Antibody substitutions against an archaeal HEPN domain-containing protein

The surface this antibody Fv covers on its target, an archaeal HEPN domain-containing protein, is almost entirely helical. It combines a stretch of leucines, serines and glycines, a stretch rich in charged side chains, and an arginine from a loop.

Target sequence: MGSAQLAVENYAKAVIAYFRVPSWSHDPSGELLSLLGSIPADAQREAAELADIAKTLAPEHGRATYGEPERGLLPWEVYTRSDAERALELARAASRLTALILSKLGIDP

Starting antibody: VH: QVQLQESGPGLVKPSETLSLTCTVSGFSISKELWHWVRQAPGKGLEWLGVIYGEEATGYNTPFTSRLTISVDTSKNQFSLKLSSVTAADTAVYYCARLDGGPFDHWGQGTLVTVSS VL: EIVLTQSPDFQSVTPKEKVTITCRASQSVVKNLHWYQQKPDQSPKLLIKHTSESVSGIPSRFSGSGSGTDFTLTINSLEAEDAATYYCQQTQDGPLTFGQGTKLEIK

Predicted starting complex, target first:
């Protein structure tokens, strides 16, 4: 879970980095959406979709790293196998989207 | 044909939350870029924010602490909530769709007055 | 944030004249600059996209030009129905911003 969130965070930041220094936020989705006008028109939907995945996984950073301390739960007590499989699917989708976007920017992934 | 229609209360008291809904017809709301824009009486246009998909949002800097944009796909609607309003938030509020750069579809706009 | 400055703020014009409205950006928006028309009590209507691209249903008397930081909307033969406020808008970088507007009135 935490590795999937970090991977997606880094994919979104790789796209942002083509244009500027990414922020320190674990949720880069707003910054990526702000850059859509700079992305080639035939990759703008992919960039918006990457931002959506990054937003979806952003809350998981704290839970995957620290658990739910208010409930006395450690990170491995919070997540099911089904949660992990879904996060991996999202991370794979984000990887494919990033490769497409970077290709349209002229960068071989 | 894509049509957007704003709805919600026209009068909101200071310090309360302004809440508006945009109903989209003729097009599925899923996986599109939906925006809120406002215009104070006699003034220019001010972009408020965007939502894509279910949760990805971007807000204009002055509104980051007060603005929430959300989507209800089952009703084909997206919504705006602006907390802690003052008279400076009195404006006509527009919902709009961005397509490939510009706003190609706008709602008719709804005036919201912030007054005691 | 990219600031867009329009000129003039207001112009009183005669039908059939050529009208030019300018928009200057505080930094390059490349060609991601769009123009809208807004008549009283109406929502904005898209006129020109991406600096110079035509929009279906918009009269051919409206044209746009420019690049980078300097952009122009031209109305080649003004009609009475063109009395409105005109806004430029950039989509190069968030937050999305509009010019302050140019109001055209007919003499």

Numbering is sequential along each chain. Antibody residues are marked VH or VL, and unmarked residues belong to the target. Every structure and outcome here comes from computation, with nothing measured in the lab. Each mutant is made from and compared with the template, the best design so far.

1. What does VL Asp93Asn do in CDR-L3? It is predicted to be harmful. The aspartate forms a salt bridge with the target's loop residue Arg20, and the mutant cannot be placed reliably on the target. Asparagine has nearly the same shape but is neutral, which suggests that the charge matters.

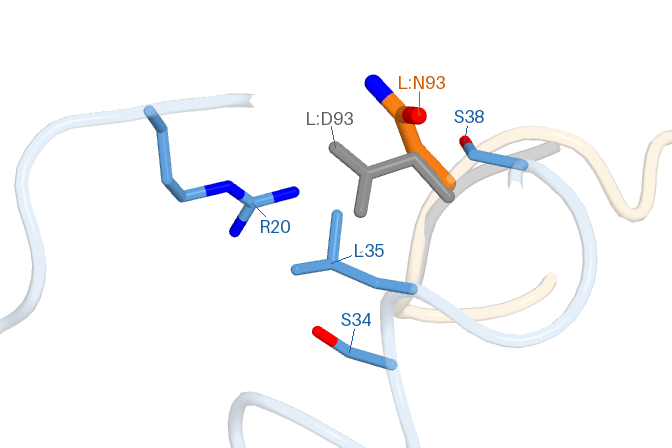
VL Asp93Asn on the template's pose near Arg20, Ser34, Leu35 and Ser38, with the old side chain gray, the new one orange and target residues blue. Throughout, dashed lines are the polar contacts of just the one model drawn; the text follows the consensus of the predictions, so the two can differ.

2. How does VH Ala56Val fare in CDR-H2? This mutant is predicted to bind more tightly and becomes the template. Alanine rests against Asp52 alone, whereas valine also reaches Leu33, Ala51 and Lys55, and VH Val50 now meets Leu33. The added nonpolar contact plausibly outweighs two losses: the backbone hydrogen bond from VH Lys31 to Arg45, and the contact of VH Glu55 with Lys55.

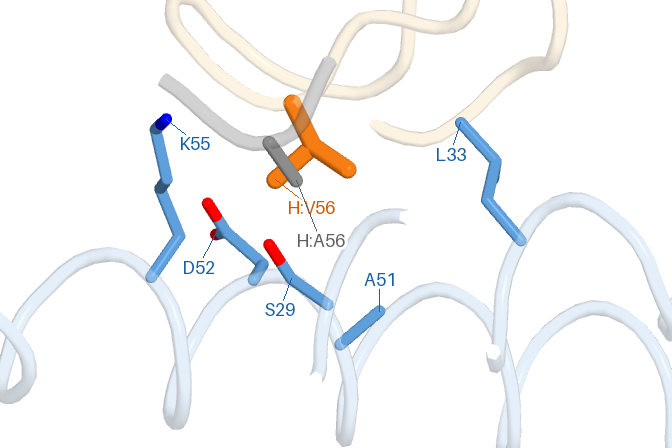
VH Ala56Val with target Ser29, Leu33, Ala51, Asp52 and Lys55.

3. What if VH Gly100Phe in CDR-H3 is paired with VL Gly94Asp in CDR-L3? The calculation strongly disfavors the pair. VH Gly100 only grazes Ala41 and Gln44, while VL Gly94 makes a backbone-to-backbone hydrogen bond with Ser34. Either new side chain might crowd the interface, but the mutant has no dependable pose and the two effects cannot be separated.

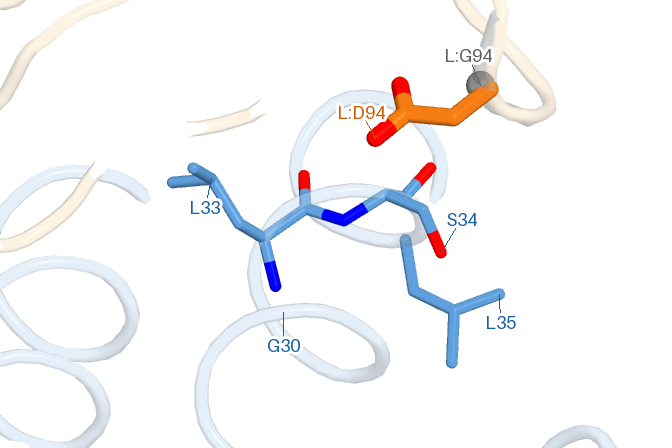
VL Gly94Asp on the template's pose near target Gly30, Leu33, Ser34 and Leu35.

4. What follows from VH Tyr52Lys in CDR-H2? Binding is predicted to be much weaker. The tyrosine lies across Ala48, Glu49 and Asp52 and hydrogen-bonds to Glu49. Lysine could complement those acids, yet no convincing complex emerges, so a flexible, charged chain seems a poor replacement for the broad ring.

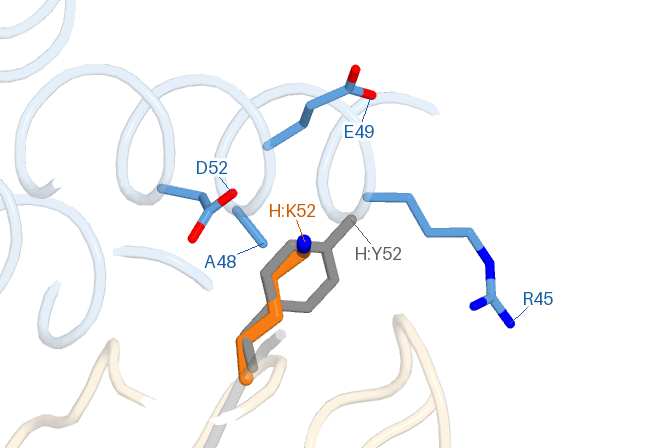
VH Tyr52Lys with target Arg45, Ala48, Glu49 and Asp52.

5. How does the interface respond to VH Gly58Tyr, also in CDR-H2? The substitution is favored by the calculation and is carried forward. Glycine hardly reaches Leu33, but tyrosine settles against both Leu33 and Ser34, probably covering surface that was left open. Further contacts appear between VH Tyr52 and Leu33, VH Glu55 and Lys55, and VH Val56 and Ser29.

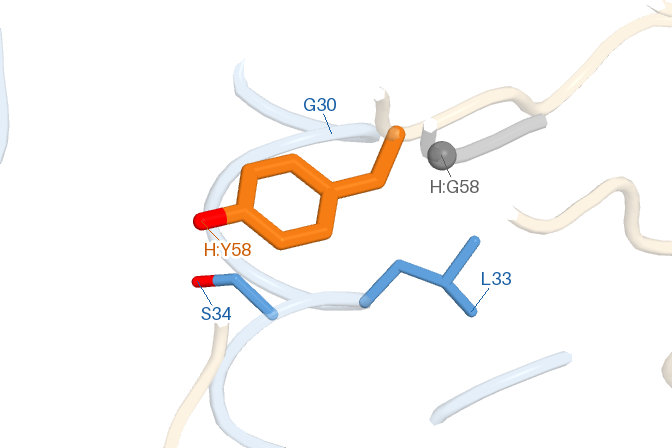
VH Gly58Tyr with target Gly30, Leu33 and Ser34.

6. What about VH Tyr58Lys at the same position? It is predicted to be very harmful. The ring that covered Leu33 and Ser34 is gone, and the antibody's placement becomes uncertain. Lysine has length but no flat face, and its charge may sit badly beside a leucine.

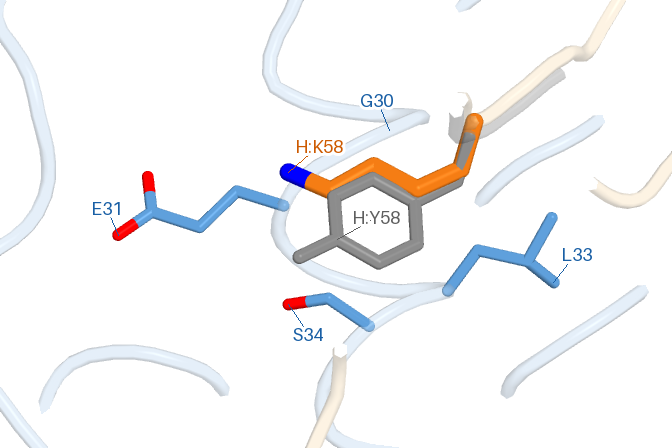
VH Tyr58Lys on the template's pose near target Gly30, Glu31, Leu33 and Ser34.

7. What is the effect of VH Lys31Arg in CDR-H1? It is predicted to be harmless but no real help, so the template keeps lysine. Both side chains form salt bridges with Glu49 and Asp52, and the arginine's backbone adds a hydrogen bond to Arg45. Either positive residue appears to suit this acidic patch.

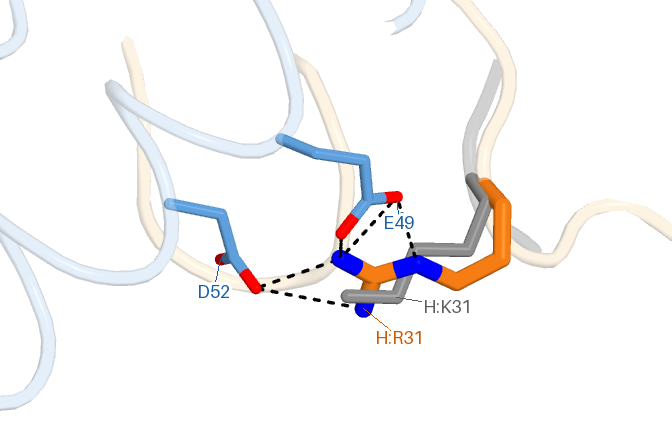
VH Lys31Arg with target Glu49 and Asp52.

8. Where does VH Val50Tyr, in CDR-H2, leave the design? The mutant is predicted to bind much more weakly. Valine makes a compact hydrophobic contact with the target's Leu33, and with tyrosine no trustworthy arrangement is found. The ring may simply be too large for the space.

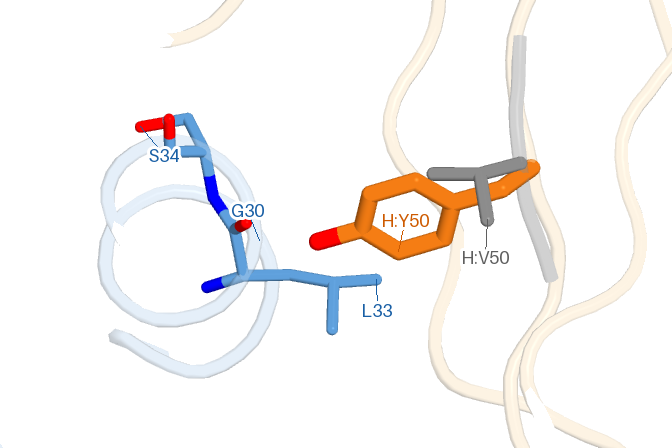
VH Val50Tyr on the template's pose near target Gly30, Leu33 and Ser34.

9. What happens when VH Val56Asn accompanies VL Thr91Gln in CDR-L3? Together they are disfavored by the calculation. Valine lies against Ser29, Ala51, Asp52 and Lys55, while asparagine hydrogen-bonds to Ser29 and the Ala51 backbone and touches Leu33 and Lys55. VL position 91 only skims the target either way. VH Tyr52, VH Glu55 and VL Gln92 lose packing against Leu33, Lys55 and Ser38, respectively. The new hydrogen bonds may not repay those losses, though neither substitution is tested alone.

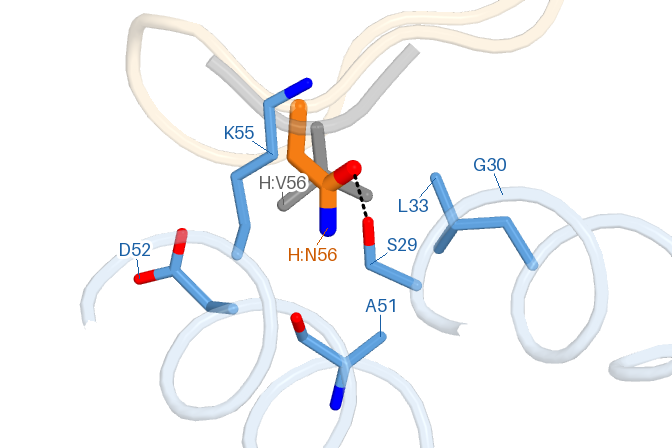
VH Val56Asn with target Ser29, Leu33, Ala51, Asp52 and Lys55.

10. How is VH Leu33Tyr received in CDR-H1? The calculation strongly disfavors it. The antibody's leucine meets the target's Leu36 in a nonpolar pairing, and the mutant yields no reliable pose. A longer, rigid side chain with a polar tip probably fits this spot poorly.

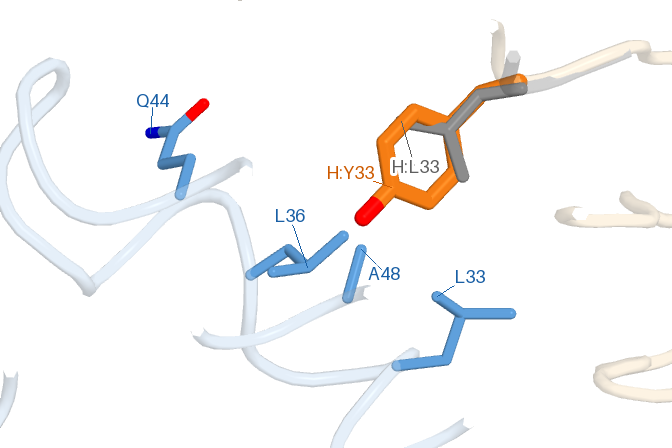
VH Leu33Tyr on the template's pose near target Leu33, Leu36, Gln44 and Ala48.

11. What does VL Gly94Ser bring? The prediction is much weaker binding. Like glycine, serine hydrogen-bonds to the Ser34 backbone, and it also presses against that residue. However, VL Asn32 loses its hydrogen bond to the Gly37 backbone, VL Gln92 loses one to Ser38, and VH Tyr58 leaves Leu33. Even a small side chain here seems to displace its neighbours.

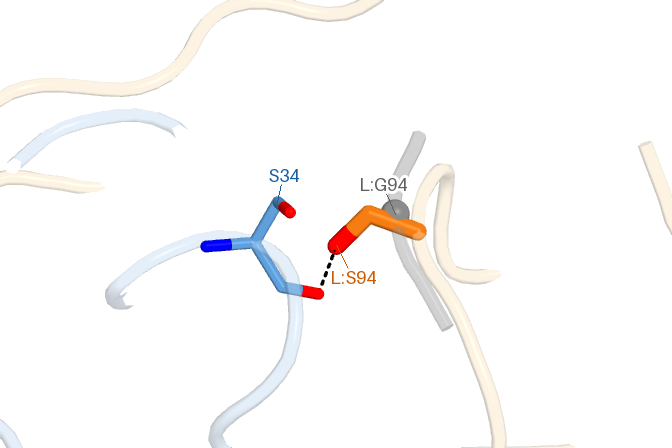
VL Gly94Ser with target Ser34.

12. How do VL Asp93Thr and VL Gly94His behave together? They are predicted to be very harmful. The first removes the charge facing Arg20, the second adds a ring where the backbone approaches Ser34, and the complex cannot be modelled with confidence. Earlier single substitutions make both plausible causes.

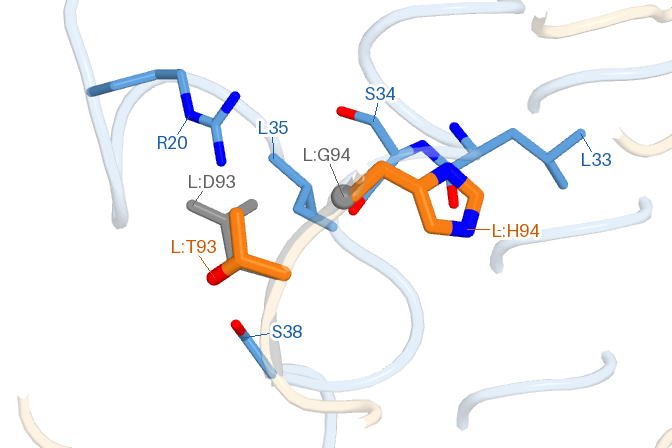
VL Asp93Thr and VL Gly94His on the template's pose near target Arg20, Ser34 and Ser38.

13. What comes of combining VH Glu55Trp with VH Val56Ala? The pair is predicted to be helpful, and both enter the template. Glutamate touched only Lys55, whereas tryptophan spreads over Lys55, Thr56 and His61. Alanine keeps Ala51 and Asp52 but gives up Ser29 and Lys55. The backbones of VH Glu54, VH Trp55 and VH Ala56 now all hydrogen-bond to Asp52, which loses its salt bridge with VH Lys31. Packing of VH Tyr52 against Leu33 and VL Gln92 against Ser38 also goes. The large ring and smaller neighbour may reseat the loop around Asp52, but neither can be credited alone.

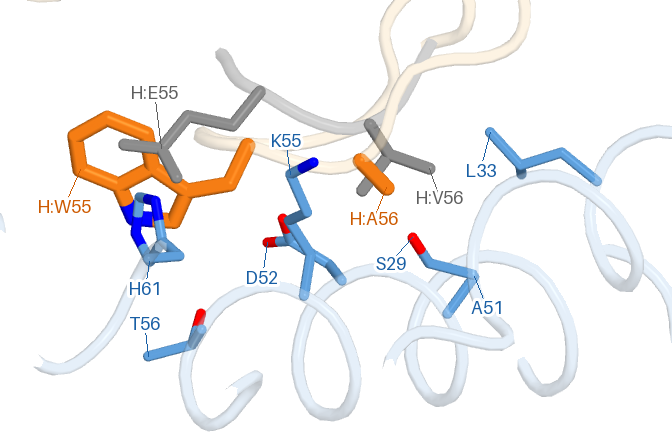
VH Glu55Trp and VH Val56Ala with target Ala51, Asp52, Lys55, Thr56 and His61.

14. How does VH Gly53Ala affect this same loop? It is strongly disfavored by the calculation. Both residues merely brush Asp52, and the only contact lost is the backbone hydrogen bond from VH Glu54 to Asp52. That hardly explains so large an effect, though the loop may need a backbone shape that glycine adopts more easily.

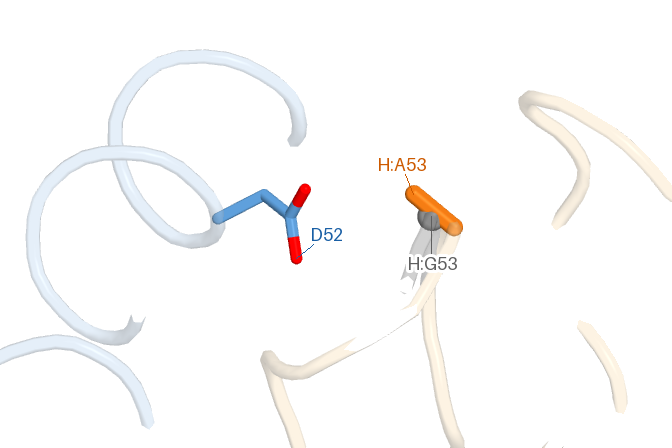
VH Gly53Ala with target Asp52.

15. What results from VH Tyr58Asn with VL Asp93Ser? This mutant is predicted to bind far more weakly. It gives up both the ring lying over Gly30, Leu33 and Ser34 and the charge paired with Arg20, and its position on the target is unresolved. Either loss could contribute.

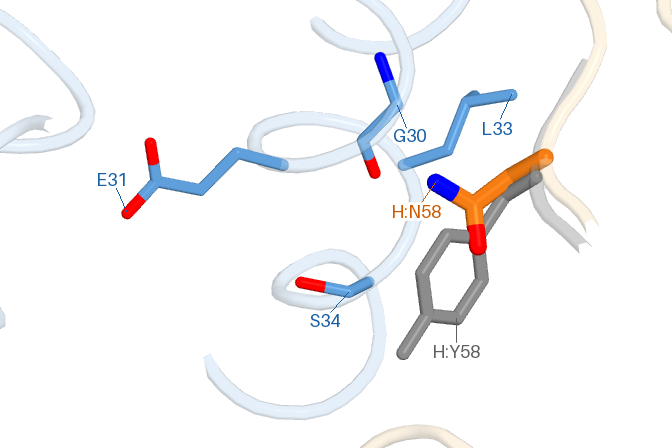
VH Tyr58Asn on the template's pose near target Gly30, Glu31, Leu33 and Ser34.

16. And VH Tyr52Phe together with VH Tyr58His? The combination is predicted to be harmful. Both new rings keep their predecessors' packing partners, and VH Ala56 gains contact with Leu33. Phenylalanine, however, lacks the hydroxyl for the hydrogen bond to Glu49, and VH Lys31 loses its salt bridge to that residue. Leaving Glu49 without these partners may be the cost, although histidine could share responsibility.

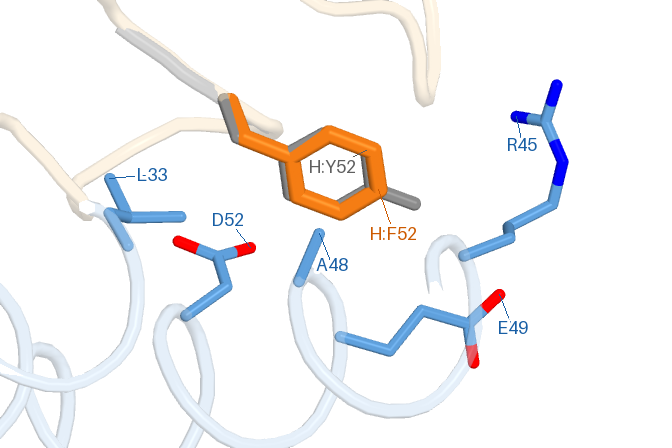
VH Tyr52Phe with target Leu33, Arg45, Ala48, Glu49 and Asp52.

17. How does VH Tyr58Thr fare alongside VL Gln92Met in CDR-L3? The calculation strongly disfavors this mutant. Threonine reaches Gly30 but no longer Leu33 or Ser34, although VH Ala56 picks up Leu33. Methionine leans on Ser38 and keeps a backbone hydrogen bond to it, but loses glutamine's other bonds there. Both reduced coverage and lost polar contacts may matter.

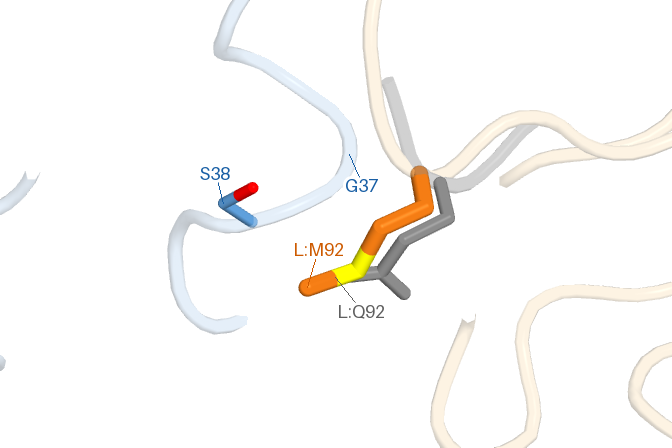
VL Gln92Met with target Gly37 and Ser38.

18. What does VH Tyr58Thr do by itself? It is predicted to be very harmful. Without the ring over Gly30, Leu33 and Ser34, no dependable pose is found, presumably because threonine covers too little. This substitution suffices for a large loss, which leaves the effect of VL Gln92Met unknown.

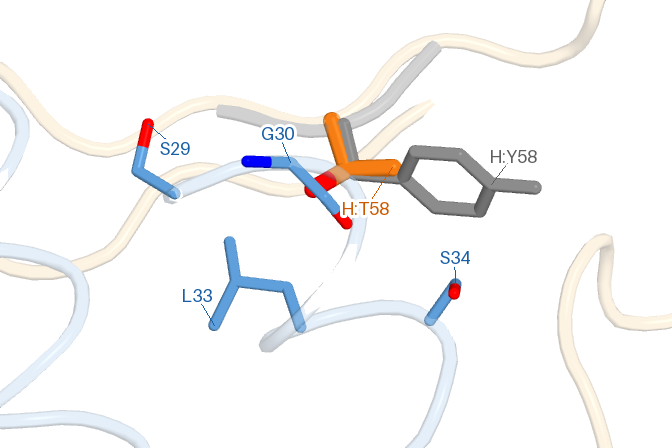
VH Tyr58Thr on the template's pose near target Ser29, Gly30, Leu33 and Ser34.

The best design overall is mutant 13. It differs from the start by VH Glu55Trp and VH Gly58Tyr, since VH position 56 has returned to alanine. It is predicted to bind much more tightly than the start, with moderate confidence in the modelled interface.

Final antibody: VH: QVQLQESGPGLVKPSETLSLTCTVSGFSISKELWHWVRQAPGKGLEWLGVIYGEWATYYNTPFTSRLTISVDTSKNQFSLKLSSVTAADTAVYYCARLDGGPFDHWGQGTLVTVSS VL: EIVLTQSPDFQSVTPKEKVTITCRASQSVVKNLHWYQQKPDQSPKLLIKHTSESVSGIPSRFSGSGSGTDFTLTINSLEAEDAATYYCQQTQDGPLTFGQGTKLEIK

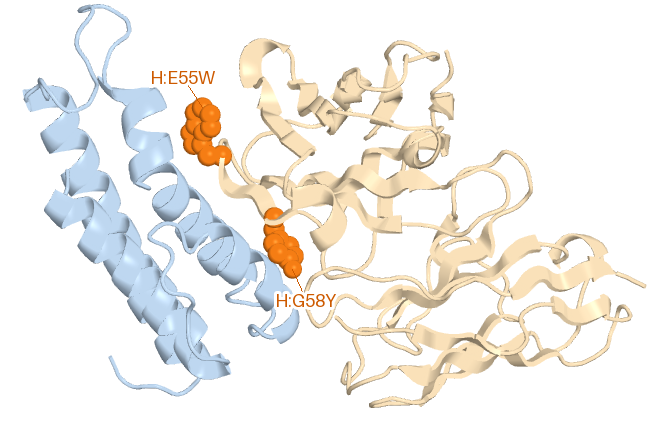
The final complex, with the target pale blue, the antibody pale orange and the side chains that differ from the start as orange spheres.

Against this target, the predictions favor an aromatic CDR-H2: VH Tyr52 over Ala48, Glu49 and Asp52, VH Tyr58 over Gly30, Leu33 and Ser34, and VH Trp55, paired with VH Ala56, reaching Lys55, Thr56 and His61 while the loop's backbone holds Asp52. They favor complementary charges, with VL Asp93 facing Arg20 and lysine or arginine at VH position 31 facing Glu49. The modelled interface also includes a salt bridge from VH Glu32 to Arg45 and hydrogen bonds from VL Asn32 to Gly37 and VL Gln92 to Ser38, none tested in isolation. By the same calculations, a designer should avoid tyrosine in place of the aliphatic VH Leu33 and VH Val50, lysine at VH position 52, lysine or small residues at VH position 58, and even small side chains at VH Gly53 and VL Gly94.